Designing a minibinder against a bacterial Aha1-like domain

The target is a bacterial protein containing an Activator of Hsp90 ATPase homologue 1/2-like C-terminal domain. Its site spans strands bearing F63, F65 and F67, a helix running through F119 to I127, and loops that include W37, D86 and N115.

Target sequence: MEKLNIHIKVKAPVKAAWEFYTNPESIQVWNQASSDWCCPFAENDLRVGGKFNHRMESKDGKFGFDFNGEYTTIIKYKSIAYNLSDGREVIVDFIPNKSDTETAIFVNFDPEKVNPIEFQKEGWQAILNSFKFHLEKSHK

The starting binder has 65 residues: EEELSEKEEELLKEFFKAGPEKRTAQFPQKVTVVDEDGNKKTYDFNSESMLKLQKEYVDELEKNR

Backbone model:
């Protein structure tokens, strides 16, 4: 079972990128891949064995679901790993450049078995693109 | 397991279309749908009938690419 990988670079120090990725108030801002959806609620118990929950709802009121999981690895400012509630593992690594003015964020994830691999990579990339946009807008 | 009505299948396919990025990256366990009459129902996204419907939708997308 090979993981898929994607990445993004953000114009922010690694501490800022990490904190924006993990802060519930920030998650509610960036965890939307399109303007038709929102994240009205987020909890994040950021410790090994801690759980997170992001409530996802369509703005037209028709659809909703929860995205949740449990942390297995936390290396502050470097790496987060978690298991989603269906058992899929996700590993997120934060790598600053030498001057700590940019951070590369790598996401390695177990694919689900319904959708084509490319759709899954596009889905994760869209969420990372939203994260980049909001972080860089707020971090000036 | 309870079969999906034709109307339920139409609503769930709207969900599949409305958020492919969110649904594929986050692949939910349960999805809540509100129908045109305001009735709210929660579906197990991994039930046999749901997986069959999702597979049909993905097959249609790949055929029409």
């Amino acid at each position: 079972m090979e993981k898929l990988n994607i990445h993004i670079k953000v114009k922010a120090p690694v501490k800022a990128a990490w904190e924006f990725y993990t802060n519930p108030e920030s998650i509610q801002v960036w965890n939307q891949a399109s303007s038709d959806w929102c994240c009205p609620f987020a909890e994040n118990d950021l410790r090994v064995g801690g759980k997170f929950n992001h409530r996802m709802e369509s703005k037209d009121g028709k659809f909703g679901f929860d995205f949740n999981g449990e942390y297995t690895t936390i290396i502050k400012y470097k790496s987060i790993a978690y298991n989603l509630s269906d058992g899929r593992e996700v590993i997120v690594d934060f790598i600053p450049n030498k001057s700590d003015t940019e951070t590369a964020i790598f996401v390695n994830f177990d694919p689900e078995k319904v959708n084509p691999i490319e759709f899954q990579k596009e889905g994760w990339q869209a969420i990372l693109n939203s994260f980049k946009f909001h972080l860089e807008k707020s971090h000036k | 397991e309870e079969e999906l009505s034709e109307k339920e299948e139409e609503l769930l396919k709207e969900f599949f279309k409305a958020g492919p990025e969110k649904r594929t990256a986050q692949f939910p366990q349960k999805v809540t749908v509100v129908d045109e009459d305001g009735n709210k129902k929660t579906y197990d996204f991994n039930s046999e009938s749901m997986l069959k419907l999702q597979k049909e939708y993905v097959d249609e997308l790949e055929k029409n690419r």

All structures and effects on binding here are a model's predictions, and none has been measured. Each candidate is compared with its parent, the best design so far. Edits always name binder residues.

What does F15I/V34T do? F15, in the first helix, rests against the target's W37, F63 and F65, while V34 pairs its strand backbone with target K62. The candidate scores far below the parent. T34 keeps the pairing, but I15 reaches only F63, so lost aromatic packing is a likely cause.

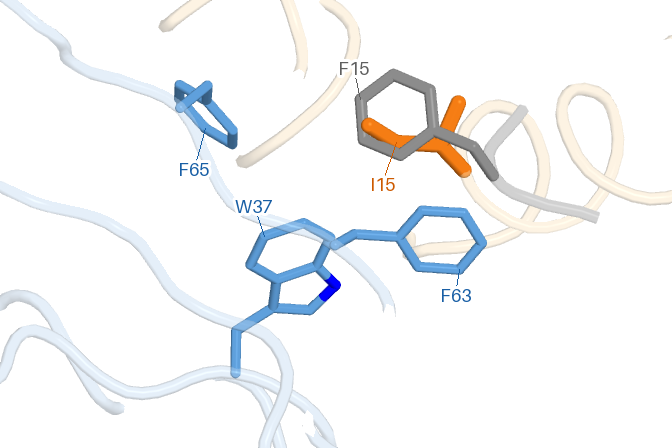
F15I beside target W37, F63 and F65, with the old side chain gray, the new one orange and target residues blue. These views use one predicted model apiece and draw its polar contacts as dashes; only those that persist from model to model count as bonds in the text.

How does A25V/F27Y/L61Y fare? A25 lies against target G123 and W124, F27 against E112 and V114, and L61 against F119. It scores level with the parent, which stays. All three keep their partners and V25 adds target I127, suggesting that a little extra bulk is tolerated without being rewarded.

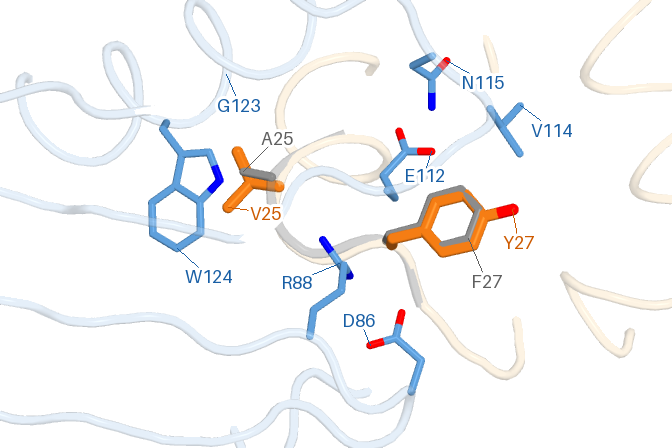
F27Y and A25V near target E112, V114, G123 and W124.

What about Q29K/K30L/V58T? Loop residue Q29 touches target D86, K30 only grazes the target's strand, and V58 meets its N115 and P116. This one scores below the parent. K29 finds no steady partner despite the nearby acid, and T58 keeps only P116. Either loss could matter.

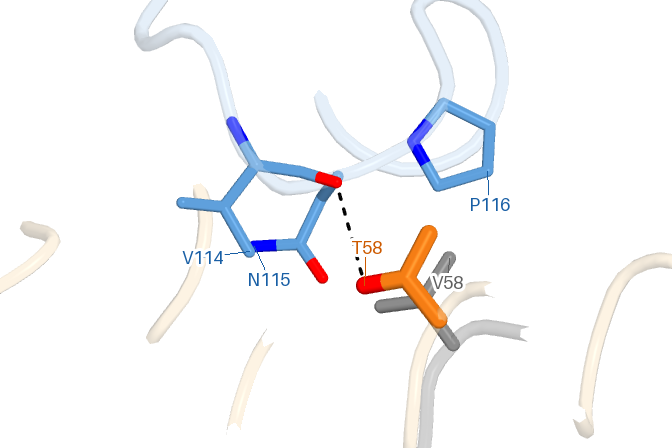
V58T beside target V114, N115 and P116.

What follows from E14Y/K22E/E62P? E14 forms a salt bridge with target K62, K22 lies on target W37 and M56, and E62 brushes target P116. The result scores far below the parent. E22 gains a hydrogen bond to the backbone of target A33, but the salt bridge is gone, and proline may distort the binder's third helix.

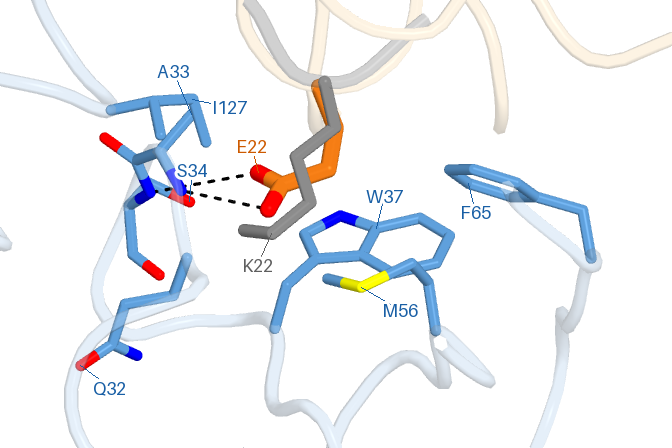
K22E among target Q32, A33, W37, M56 and F65.

And K22E/Q26F/Q29D? Besides K22 and Q29, this alters Q26, which sits in the second helix against target F65, F67 and I127. It scores above the parent and takes its place. F26 keeps those partners and adds target N31 and M56, plausibly filling a largely hydrophobic pocket better than an amide can. E22 hydrogen-bonds to the backbone of target A33 and S34, and D29 to S85, though close to the like-charged D86. No single edit can claim the gain.

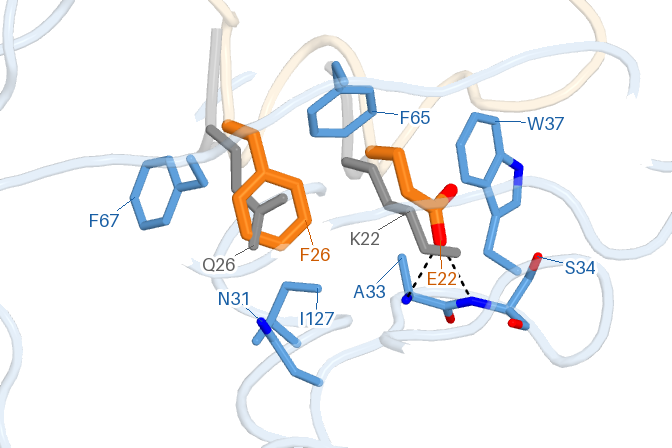
Q26F and K22E with target N31, A33, S34, F65, F67 and I127.

What does D29Q/E62L bring? D29 has that mixed setting between target S85 and D86, and E62 hardly reaches P116. The candidate scores above the parent and is carried forward. The restored Q29 hydrogen-bonds to D86, while L62 settles against P116. Relief of charge repulsion and added nonpolar contact may both contribute.

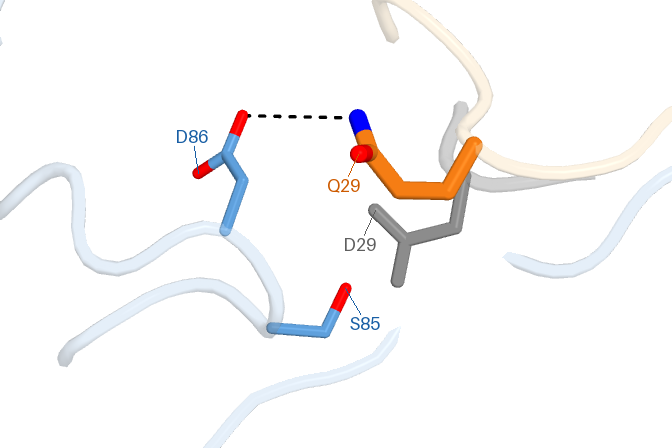
D29Q beside target S85 and D86.

How about F15L/F27S/Q29D? F15 covers its three aromatic partners, F27 now lies along target R88, E112 and V114, and Q29 bonds to D86. It scores far below the parent. L15 loses target F65, S27 makes only glancing contact, and D29 again faces an acid. Losing the ring at 27 and restoring the repulsion are both plausible costs.

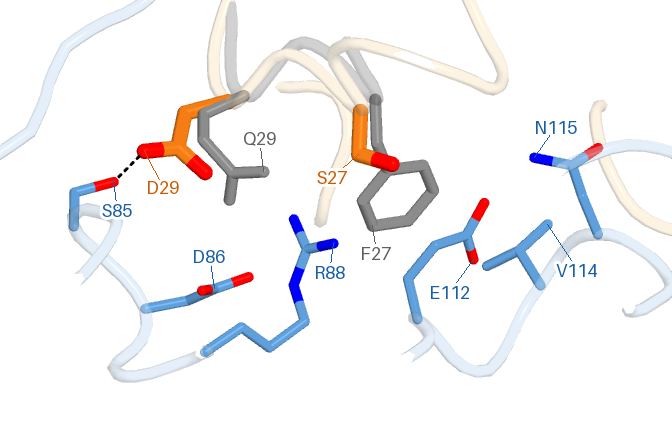
F27S and Q29D near target S85, D86, R88, E112 and V114.

What happens with F15L/R23L? Along with F15 on the aromatic patch, this replaces R23, which hydrogen-bonds to target N115. It scores about the same as the parent, which is kept. L15 holds target W37 and F63, and L23 turns to F65, perhaps covering what L15 gives up. The bond to N115 appears replaceable.

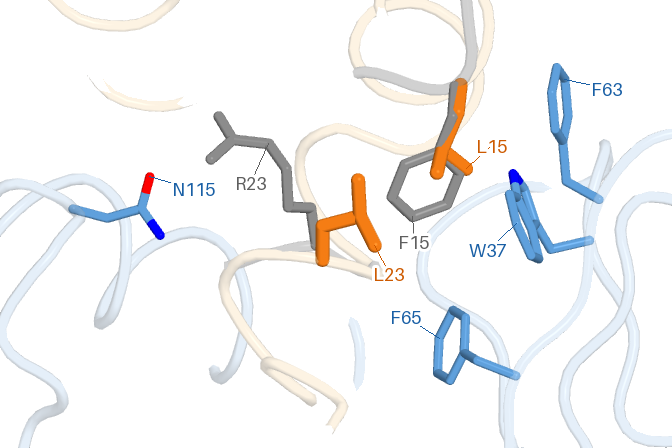
F15L and R23L with target W37, F63, F65 and N115.

Where does F15M/E21L/V34T land? F15 sits on the aromatic patch, E21 against target G123 and A126, and V34 alongside target K62. It scores below the parent. L21 trades A126 for E122, and T34 keeps its contacts. Like isoleucine, M15 touches only F63, which hints that reaching W37 matters, although both candidates also carry V34T.

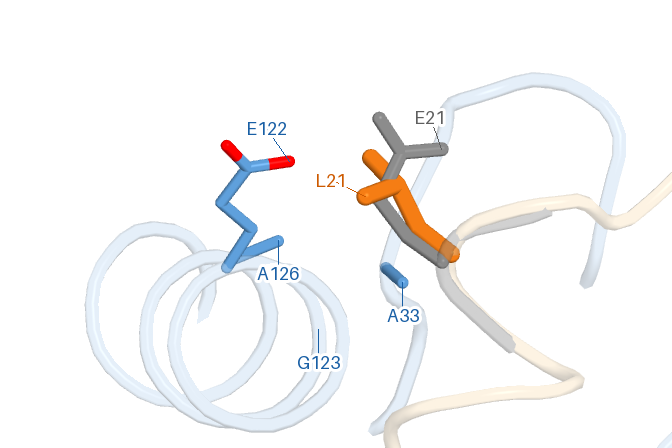
E21L near target E122, G123 and A126.

What of F15L/R23L/T24A? This repeats the leucine pair and alters T24, which touches target N115 and F119 and hydrogen-bonds to the F119 backbone. It scores on a par with the parent and is not adopted. A24 keeps the packing without the bond. Since the pair alone is also neutral, that bond seems to add little here.

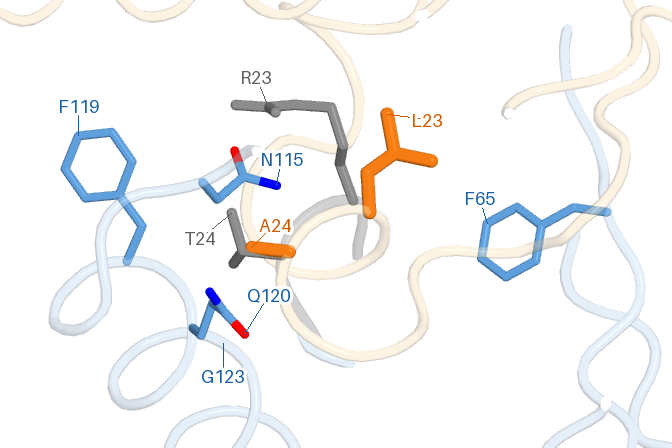
T24A and R23L with target F65, N115 and F119.

How does R23S/R65Y do? R23 bonds to target N115, and the binder's last residue, R65, leans on target F119. The candidate scores far below the parent. Neither replacement holds a steady contact. Both old contacts also vanish in the neutral F15L/R23L, so the difference may be that serine, unlike leucine, offers nothing in return.

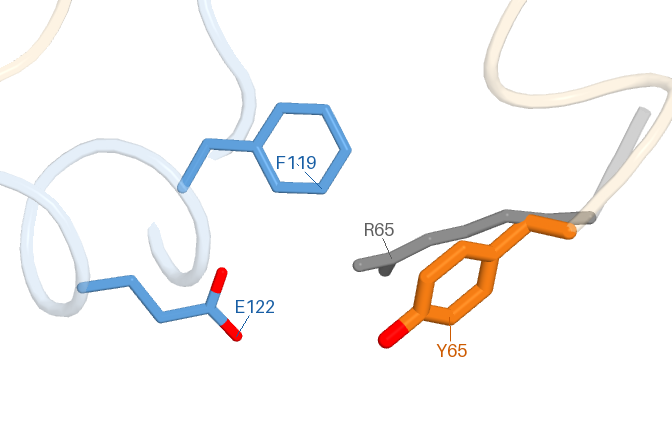
R65Y near target F119 and E122.

What comes of A18P/E21Q/R65E? A18 touches target F63 and hydrogen-bonds through its backbone to W37, while E21 and R65 lie on the target's helix. It scores far below the parent. P18 loses both contacts, and Q21 and E65 barely reach the target. Proline may upset the end of the first helix, though all three positions lose ground.

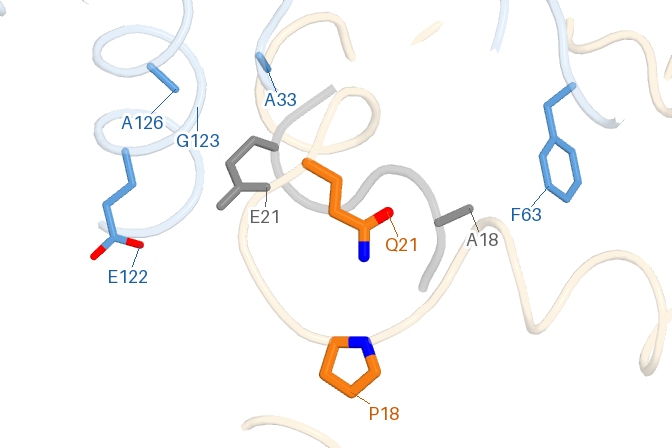
E21Q and A18P with target A33, F63, G123 and A126.

And E21Q/F26E/L62Q? E21 meets target G123 and A126, F26 fills the pocket by F67, and L62 rests on P116. This scores far below the parent. Q21 keeps its partners, but Q62 slips away. E26 hydrogen-bonds to target N31 and loses I127, and placing a charge among hydrophobic side chains is probably costly.

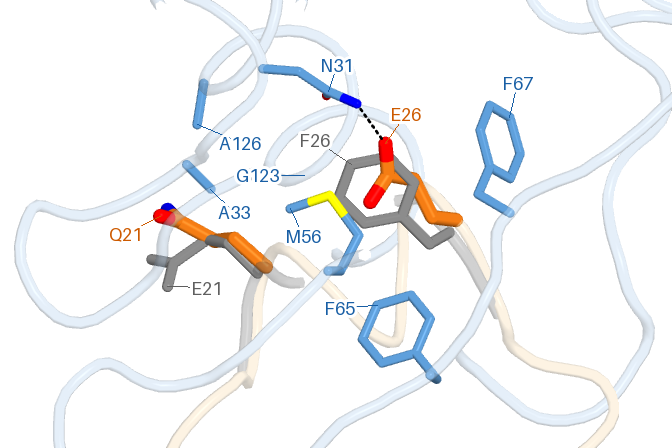
F26E and E21Q with target N31, M56, F65, F67, G123 and A126.

What does E21A/T24N/K55M do? E21 and T24 both lie against the target's helix, and K55 skims target V114. It scores below the parent. A21 makes only faint contact, N24 keeps F119 but loses N115 and the backbone bond, and M55 has no steady partner. Thinner packing along the helix may explain the drop.

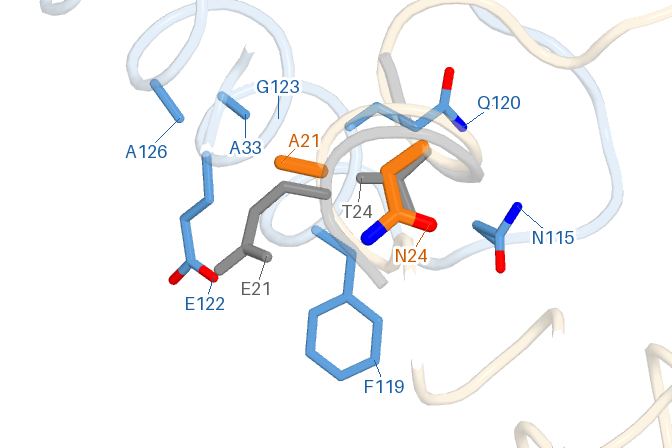
T24N and E21A near target N115, F119, G123 and A126.

How does F15M/G19S/L61P compare? F15 is on the aromatic patch, loop residue G19 grazes target W37, and L61 lies on F119. The candidate scores far below the parent. S19 gains W37, but M15 keeps only F63 and P61 has no steady contact. Proline could bend the third helix, and the binder's E21 and R23 lose their usual partners too.

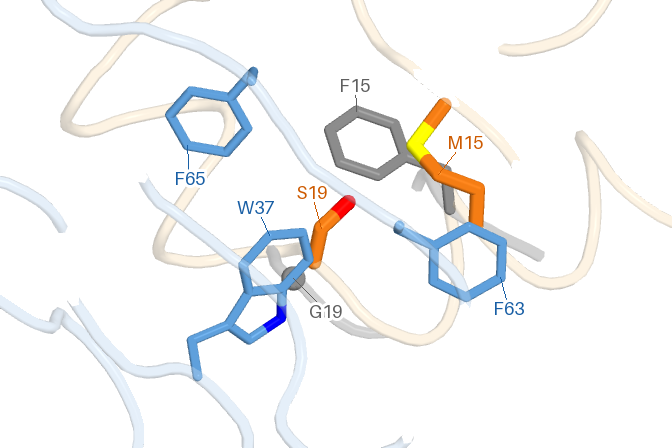
F15M and G19S beside target W37, F63 and F65.

What about L11M/G19H? L11 only just reaches target F63, as G19 does W37. It scores below the parent. M11 changes little, while H19 hydrogen-bonds to W37 and touches F63. However, binder A18 loses both of those partners and F15 loses target F65, so the larger residue may be crowding out its neighbors.

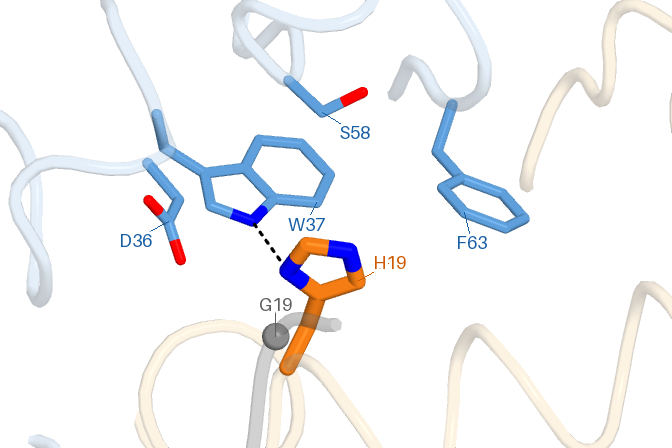
G19H near target D36, W37, S58 and F63.

What follows from T24W/F26L/V34Y? T24 sits by target N115 and F119, F26 in the pocket, and V34 beside K62. It scores far below the parent, and the binder shifts position. Y34 picks up contacts, including a hydrogen bond to target R55, but W24 keeps only F119, and L26 loses N31, M56 and F65 while gaining W124. Tryptophan may be too bulky there, and leucine too small for the pocket.

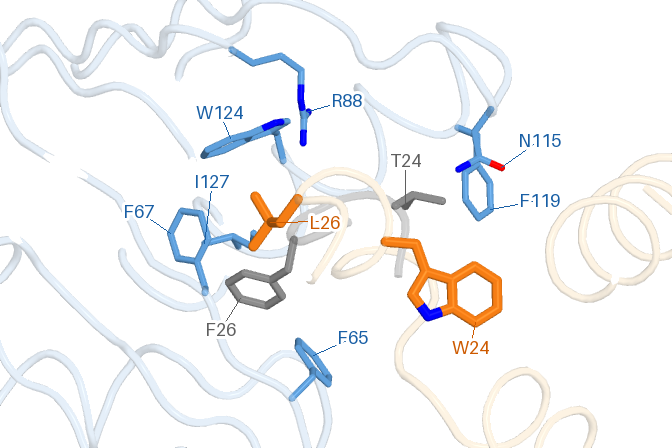
F26L and T24W with target F65, F67, N115, F119, W124 and I127.

How does R23E/V31A/L61Q fare? R23 bonds to target N115, V31 brushes G64 and F65, and L61 covers F119. It scores far below the parent. The model cannot place this binder with confidence, so there are no contacts to explain the result.

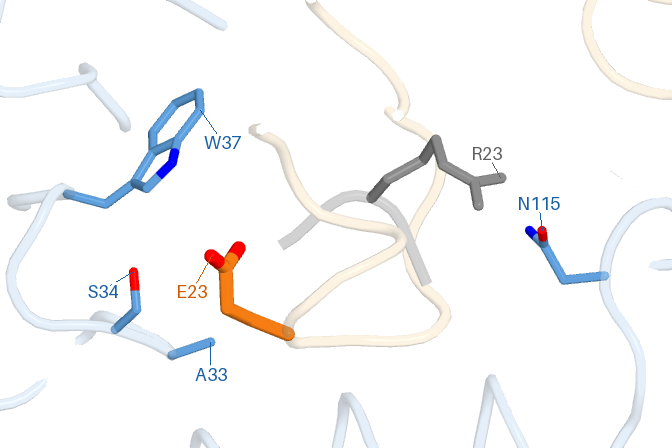
R23E, with the variant laid onto the parent's pose, near target A33, S34, W37 and N115.

The best design overall is the one produced by D29Q/E62L. It differs from the start by K22E/Q26F/E62L, scores far above it, and has a confidently predicted interface.

Final sequence: EEELSEKEEELLKEFFKAGPEERTAFFPQKVTVVDEDGNKKTYDFNSESMLKLQKEYVDELLKNR

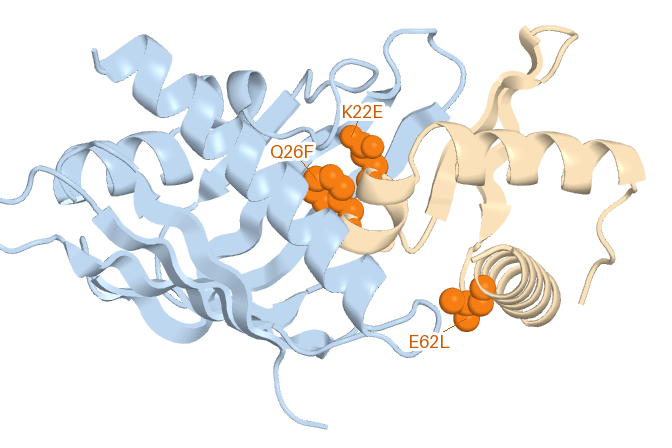
The whole final complex, with the target pale blue, the binder pale orange and side chains that differ from the start as orange spheres.

What does this target want from a binder? The predictions favor hydrophobic packing on its aromatic surface: phenylalanine at binder position 26 in the pocket formed by target M56, F65, F67 and I127, and phenylalanine at 15 against target W37 and F63, with leucine tolerated alongside L23. They also favor an aromatic ring at 27, small residues at 24 and 25, and nonpolar packing from 58, 61 and 62 onto target P116 and F119.

Among polar contacts, the favored design has E22 bonding to the target's backbone at A33 and S34, a neutral Q29 facing target D86, and binder residues 32 and 34 pairing with the target's strand. It also retains E21 and R23. The predictions argue against charge at 26 or 29, short side chains at 23 or 27, bulk at 19 or 24, and proline in the helices. Because these edits come in groups, each preference remains an inference.